# Designing a minibinder against a TPM domain-containing protein

The target is a TPM domain-containing protein from Comamonadaceae.

Target sequence: MFKTLRRILKHRWLDESDTHRAVPPAMVKRLMQRVAASEKRHSGEIRICVEAGLPMSYLWRGATARERAVTLFGKLRVWDTEHNNGVLVYLLLAEHAIELVADRGLNQHVPPAEWRAMTRRMGQAFSERRFEDGLTQALEELSAVLVRHFPLAEGEQHHNELPDRPVLG

Starting binder sequence: MSEEAREALEELIEEMKILEQMIKKSVVLVIVSFDYDDDDDEPEYKELDFNGPEGKEQIKFIRDFQAYRLEQILKNA

Predicted structure:
Amino acid sequence: MFKTLRRILKHRWLDESDTHRAVPPAMVKRLMQRVAASEKRHSGEIRICVEAGLPMSYLWRGATARERAVTLFGKLRVWDTEHNNGVLVYLLLAEHAIELVADRGLNQHVPPAEWRAMTRRMGQAFSERRFEDGLTQALEELSAVLVRHFPLAEGEQHHNELPDRPVLG
Amino acid sequence: MSEEAREALEELIEEMKILEQMIKKSVVLVIVSFDYDDDDDEPEYKELDFNGPEGKEQIKFIRDFQAYRLEQILKNA
């Protein structure tokens, strides 16, 4: 009970204004432009989601950032790609948690050590409150993997969908 | 039923449909977890196979959460 209550208070102390300070609107626009530019060159999907804290229902059930990230992977349709090459970058500010969730198509081309190194680089930037630098670097690294292994030919079109805006909570 | 409750119900039904599609597709995920403010933590690599024991446990968590949300929608309808 005390652990759950303390966790609830921690997550409820943060709100959308804390998320906006970490990921301001201008930063969101720049990330969207980078995602859009990369998606013209590959057939995968990259989604970024930043939340201040977990929903109350998650906290009451003792759910983890990992469980939230898997649910969001489904909800944001990151699984819905022809080549199983979607990836979600999830950041939960209240718990300083990074969850990188990738479909099986990407895993065939990225060894476990490279996944860990990419995440560590994000974490180093985030621990210094350099959220744009960390997310931009991860986006560039993920984009490079996707362009290398899942390229679109010039003139070929990505699935008809606008670049995903980072989801802020 | 209020418009807010109806929208919540429609969203929940879509999420339930999405989960069943992911299960049917036999999704296998790579998950890398990291607490970036914990000096002792390192990024943890894990594979989650939706047809494996850990995947079935994750699916159960999602389904239980969906059932809970449905109950809350119906109580407040």

Every structure and every change in binding described here comes from computation, not measurement.

## 1. F34Y

What does F34Y do to predicted binding? Nothing notable; it holds steady.

Phe34, on the binder's first strand, pairs its backbone with target Ile98 and rests against Ile98, Thr119 and Gly123. Tyrosine does the same and also reaches target Arg120, apparently to little effect. The starting design remains the baseline, the best design so far, from which each mutant is made.

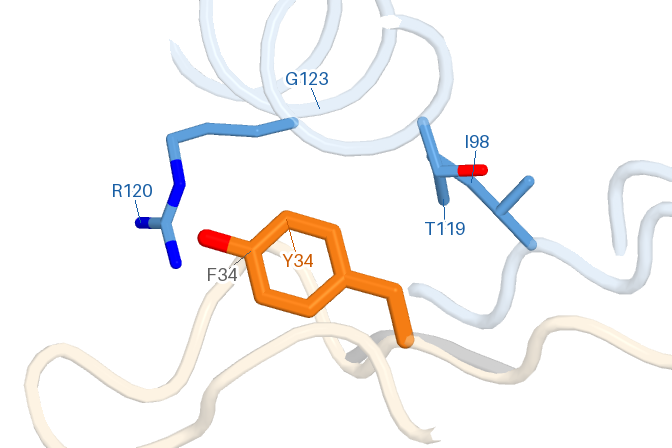
F34Y beside target Ile98, Thr119, Arg120 and Gly123, with the old side chain gray, the new one orange and target residues blue. The close-ups each come from a single predicted structure, whose polar contacts are dashed; the text goes by what most predictions agree on, which may be fewer bonds.

## 2. E11K, E14I and F50D

Is the mutant with E11K, E14I and F50D a gain or a loss? Seemingly a large loss in predicted binding.

On the binder's first helix, Glu14 forms a salt bridge with target Arg77, while Glu11 has no lasting partner. Binder Phe50, in a loop, covers target Val70. The mutant cannot be placed reliably on the target, so its contacts are unknown. Plausibly, it suffers from losing negative charge near a basic patch, putting a charge against valine, or both. The edits are dropped.

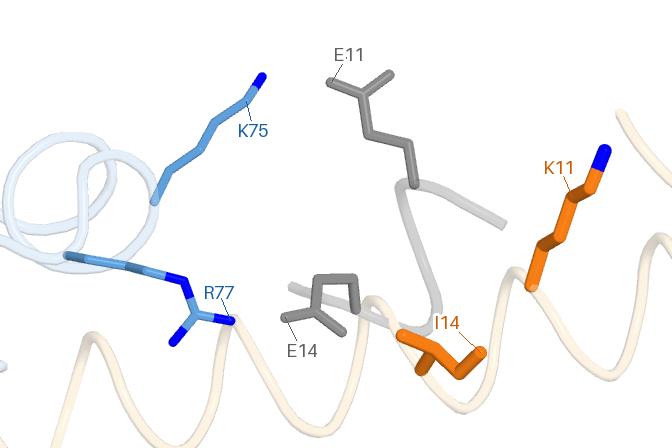
E14I and E11K, overlaid on the baseline's pose, near target Lys75 and Arg77.

## 3. D64E

Is D64E likely to harm binding? No, it is predicted to be neutral.

Asp64, on the binder's second helix, only grazes target Arg61. Glutamate is one carbon longer and reaches far enough for a salt bridge. Such pairs compete with water, which may explain the lack of gain. The baseline stays.

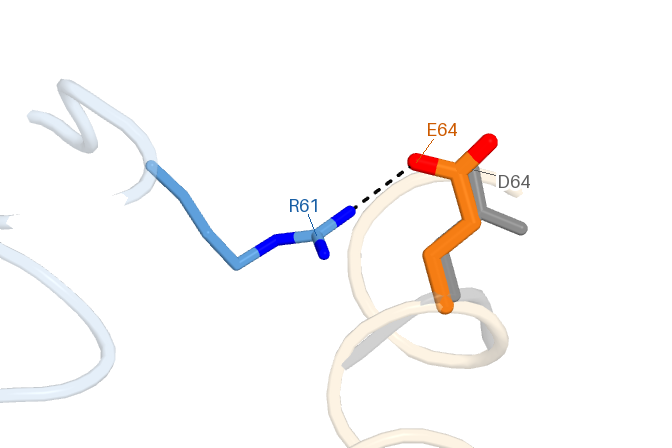
D64E beside target Arg61.

## 4. S33R

Would you expect S33R to hurt the interaction? No, the modelled interaction stays about the same.

Ser33, on the binder's first strand, hydrogen-bonds to target Glu99. Arginine lies against Glu99 without that bond and brings its positive charge near target Arg66. Favorable contact and repulsion may roughly cancel. Serine is retained.

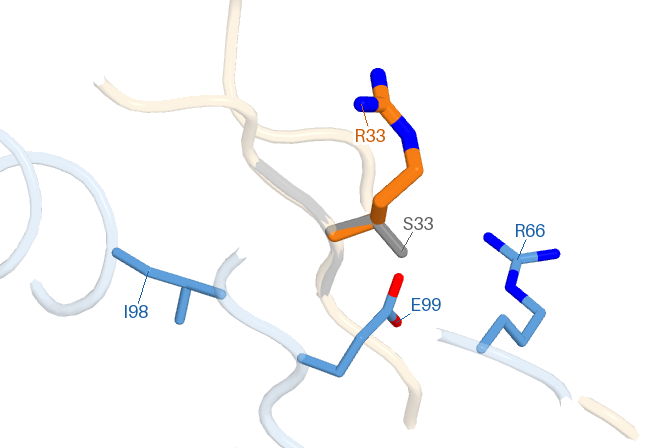
S33R with target Arg66, Ile98 and Glu99.

## 5. V30G, F34Y and D64E

Where does the mutant with V30G, F34Y and D64E belong: stronger binder, weaker binder or no change? Stronger binder, by prediction.

In the binder's first strand, Gly30 keeps the backbone hydrogen bond to target Ala102 but gives up valine's contacts with Asn107 and Trp115. Binder Tyr34 adds contact with target Arg120, and binder Glu64 forms its salt bridge with target Arg61. Elsewhere, binder Val32 now touches target Arg116, while binder Tyr45 and Glu47 lose their hydrogen bonds to target Asn107.

F34Y and D64E are each neutral alone, so the gain could come from V30G or from the combination. All three edits enter the baseline.

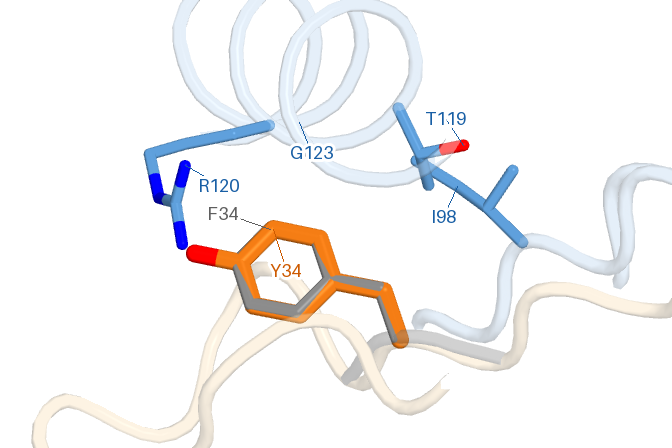
F34Y in this mutant, with target Ile98, Thr119, Arg120 and Gly123.

## 6. M22L, V28N and Q58I

Would you tag M22L, V28N and Q58I together as better, worse or a tie? Worse, in predicted binding.

On the binder's first helix, Met22 touches target Gly74 and Trp79, whereas the shorter leucine reaches only Trp79. Binder Asn28 preserves valine's backbone bond to target Arg104, but nearby binder Ser26 loses its own bond to that residue. On the second helix, Ile58 keeps glutamine's contact with target Val70 but leaves Glu67, whose backbone it cannot hydrogen-bond.

New contacts, from binder Leu29 to target Asp103 and binder Glu54 to target Arg66, seem not to compensate. No single edit can be blamed, and none is kept.

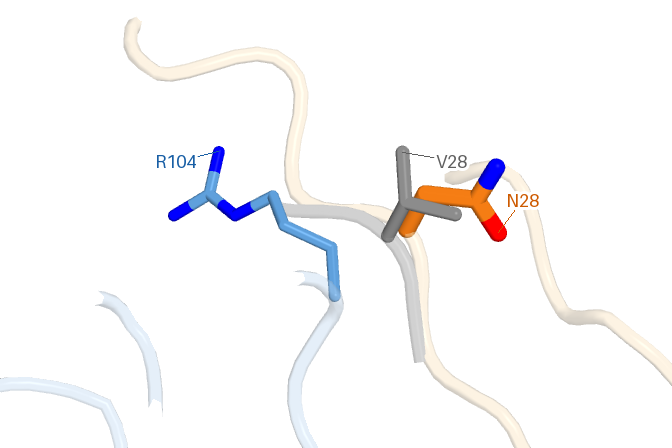
V28N beside target Arg104.

## 7. V28I, G30N and V32P

What do V28I, G30N and V32P do to binding? Nothing notable, according to the prediction.

All three first-strand positions keep their backbone bonds to the target. Ile28 adds contact with target Arg104, and Asn30 hydrogen-bonds to target Asn107. Pro32 stays against target Trp115 but trades Arg116 and Thr119 for Leu100. Farther away, binder Asp37 gains a hydrogen bond to target His96, and binder Glu11 loses a salt bridge it makes with target Lys75 in the current baseline. Gains and losses may balance, and the edits are set aside.

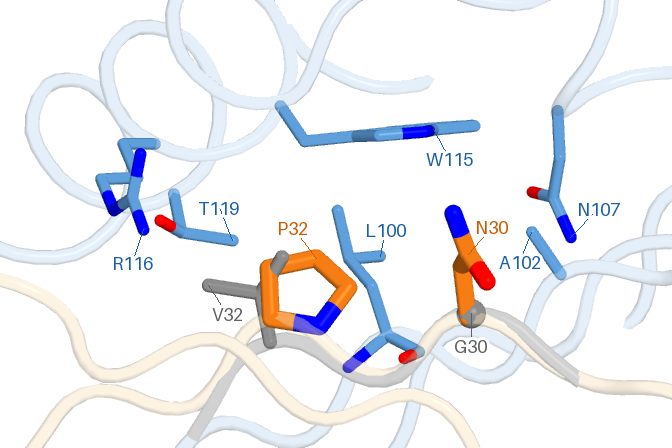
V32P and G30N with target Leu100, Ala102, Asn107, Trp115, Arg116 and Thr119.

## 8. Y36F

In your view, is Y36F a gain or a loss? Seemingly neither; predicted binding is a wash.

Tyr36, in a binder loop, nestles among target Leu91, His96, Ala97, Ile98, Gly123, Phe126 and Ser127. Phenylalanine keeps all these neighbors and the backbone bond to His96, suggesting that the ring matters more than the hydroxyl. Tyr36 stays.

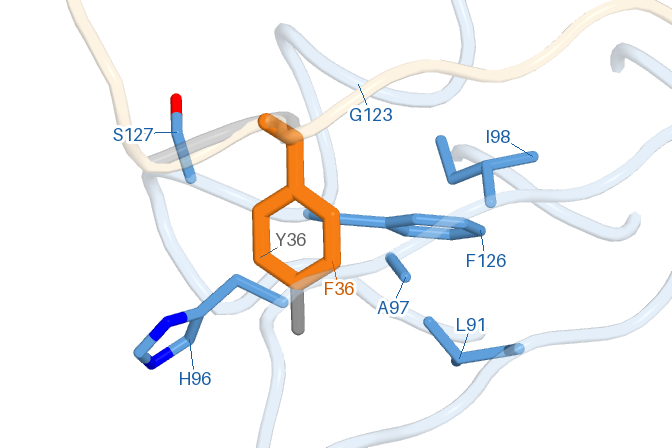
Y36F among target Leu91, His96, Ile98, Phe126 and their neighbors.

## 9. E44M

Is E44M likely to be harmful? No, its computed effect on binding is neutral.

Glu44, on the binder's second strand, merely brushes target Arg66, and methionine finds no consistent partner. There seems to be little to lose here, and the baseline is unchanged.

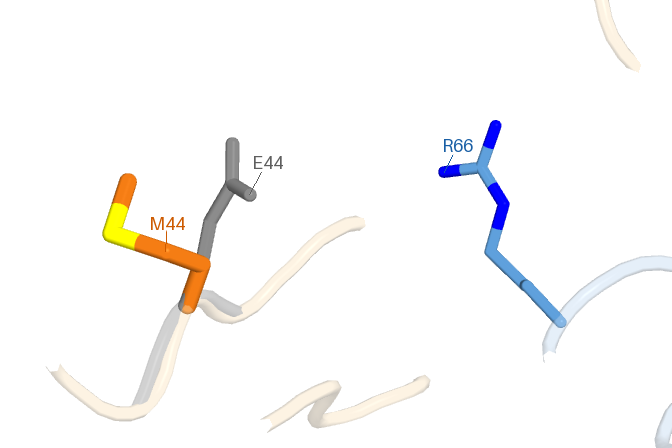
E44M near target Arg66.

## 10. V27L

Could V27L hurt the interaction with the target? No, it is predicted to help.

Val27, in the loop before the binder's first strand, only skims target Trp79, Asp103 and Arg104. The longer leucine settles against Trp79, and covering that broad aromatic ring plausibly explains the gain. Binder Leu29 also meets target Asp103, and binder Lys25 no longer holds its charge close to target Arg104. V27L joins the baseline.

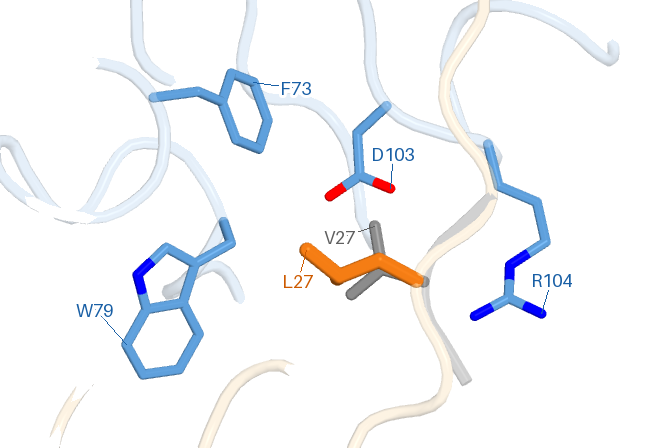
V27L with target Phe73, Trp79, Asp103 and Arg104.

## 11. Y34F

Does Y34F give a stronger binder, a weaker binder or no change? No change is predicted.

Restoring phenylalanine to the binder's first strand removes the contact with target Arg120 and preserves those with Ile98, Thr119 and Gly123. The hydroxyl again looks dispensable, though the baseline keeps it.

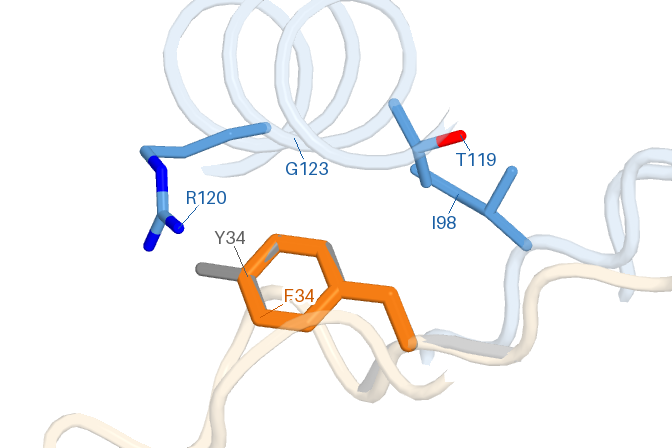
Y34F with target Ile98, Thr119, Arg120 and Gly123.

## 12. M22Q, Y36I and E64Y

Is the mutant with M22Q, Y36I and E64Y better, worse or a tie? Far worse, in modelled binding.

Binder Gln22 still touches target Trp79 but loses Gly74. Binder Ile36 keeps most of tyrosine's contacts but falls short of target Leu91. Binder Tyr64 gives up the salt bridge with target Arg61 and finds no replacement.

The binder's first helix also loses the salt bridge from Glu15 to target Lys75 and the backbone hydrogen bond from Lys25 to target Arg104. Losses at several sites may add up, outweighing new hydrogen bonds to target His96 and Asn107, but each edit's share is unknown. All are discarded.

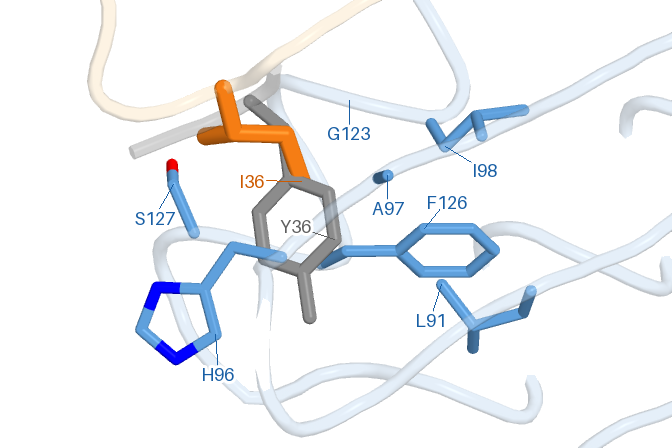
Y36I among target Leu91, His96, Ile98, Phe126 and their neighbors.

## 13. F65Q

What does F65Q do to binding? It strengthens it, according to the prediction.

Phe65, on the binder's second helix, lies against target Ser57 and Tyr58. Glutamine keeps both contacts and adds a hydrogen bond to Ser57. An amide probably suits these hydroxyl-bearing residues better than a nonpolar ring does. F65Q is carried into the baseline.

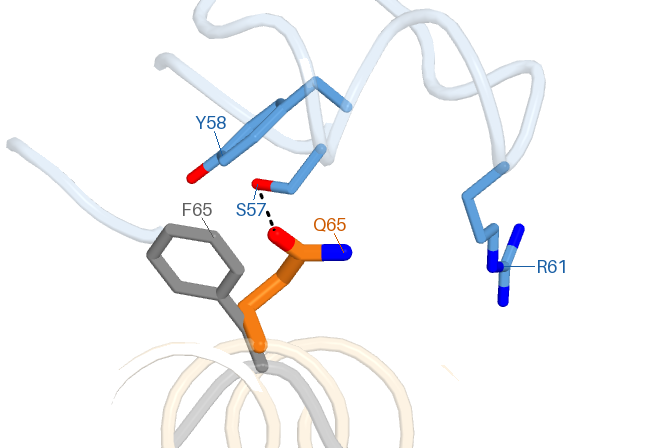
F65Q with target Ser57, Tyr58 and Arg61.

## 14. Y34F

With Gln65 now in the binder, is Y34F a gain or a loss? Seemingly neither, as predicted binding hardly moves.

Phenylalanine again loses only the contact with target Arg120, so the edit on the second helix does not appear to alter this strand position's preferences. Tyr34 remains.

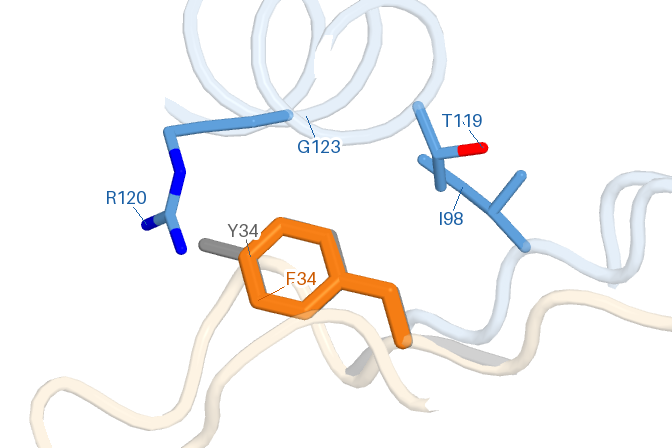
Y34F beside target Ile98, Thr119, Arg120 and Gly123.

## 15. G30A

Is G30A likely to harm binding? No, it is expected to be neutral.

Alanine preserves the backbone bond to target Ala102 and adds contact with target Asn107. Binder Tyr45 and Glu47 regain their hydrogen bonds to Asn107, and binder Glu44 forms a salt bridge with target Arg66. The contacts do not explain why these additions bring no gain. Gly30 stays, though it does not seem essential.

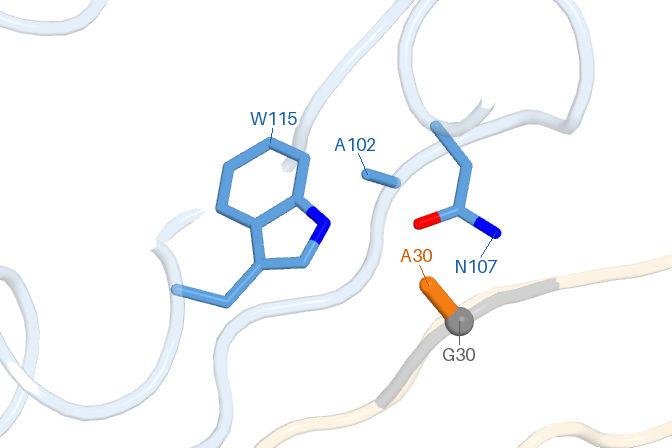
G30A with target Ala102, Asn107 and Trp115.

## 16. D37T

Do you think D37T hurts the interaction? No, the computed interaction is much the same.

Asp37, in a binder loop, leans on target His96, and so does threonine. That contact apparently needs no negative charge. The edit is not adopted.

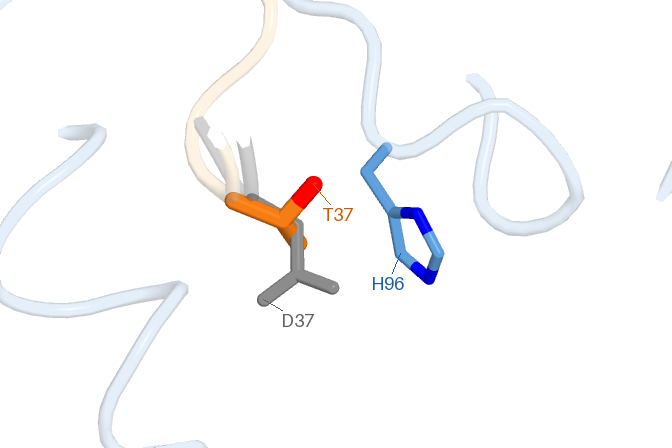
D37T beside target His96.

## 17. Y34G

How would you sort Y34G: stronger binder, weaker binder or no change? No change, by prediction.

Glycine loses the ring's contacts with target Ile98, Thr119, Arg120 and Gly123, yet keeps the backbone bond to Ile98. Binder Tyr36 loses touch with target Ser127, while binder Glu44 gains a salt bridge to target Arg66. Position 34 may therefore contribute mainly through its backbone. The baseline keeps Tyr34.

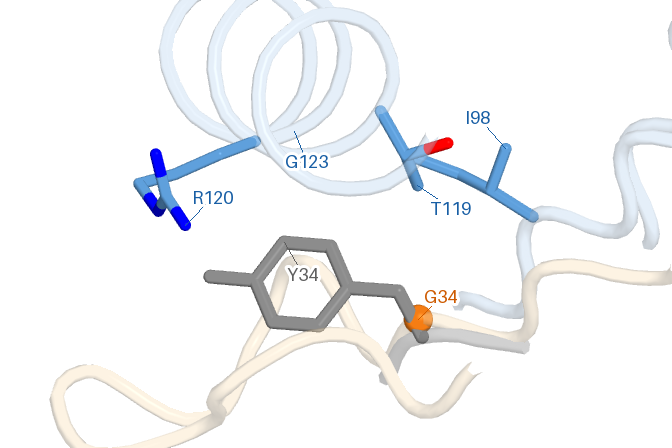
Y34G with target Ile98, Thr119, Arg120 and Gly123.

## What this target wants from a binder

The best design is mutant 13, which carries V27L, V30G, F34Y, D64E and F65Q and is predicted to bind far better than the starting design.

Its sequence: MSEEAREALEELIEEMKILEQMIKKSLVLGIVSYDYDDDDDEPEYKELDFNGPEGKEQIKFIREQQAYRLEQILKNA

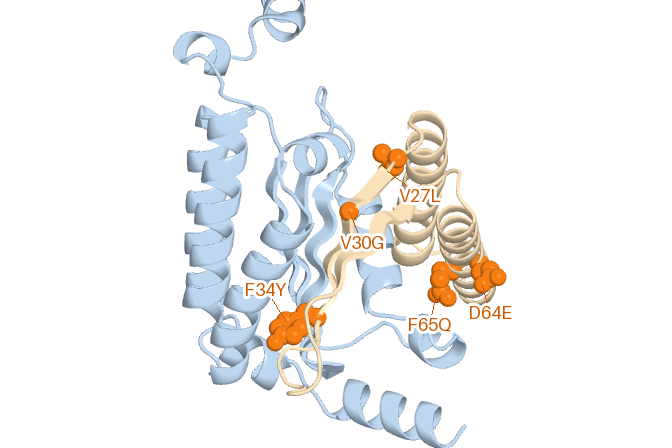
The whole final complex, with the target pale blue, the binder pale orange and side chains that differ from the start as orange spheres.

The predictions favor a binder strand whose positions 28, 30, 32 and 34 pair through the backbone with target Arg104, Ala102, Leu100 and Ile98. Side chains here have some freedom: glycine or alanine serves at 30, and tyrosine, phenylalanine or even glycine at 34.

On either side of that strand, they favor nonpolar contact. Leucine at binder position 27 joins Ile18 and Met22 against target Trp79, while tyrosine or phenylalanine at binder position 36 fills the pocket lined by target Leu91, Ile98 and Phe126.

On the helices, the favored design matches the target's polar groups. Binder Glu11, Glu14 and Glu15 face target Lys75 and Arg77, and binder Gln65 hydrogen-bonds to target Ser57. Binder Glu64 pairs with target Arg61, though that alone brings no predicted gain.

The predictions disfavor combinations that strip acidic residues from the binder's first helix while putting a charge at position 50, or that replace Met22 along with Val28 and Gln58, or with Tyr36 and Glu64. These warnings apply to the groups of edits, since no mutant isolates the cause.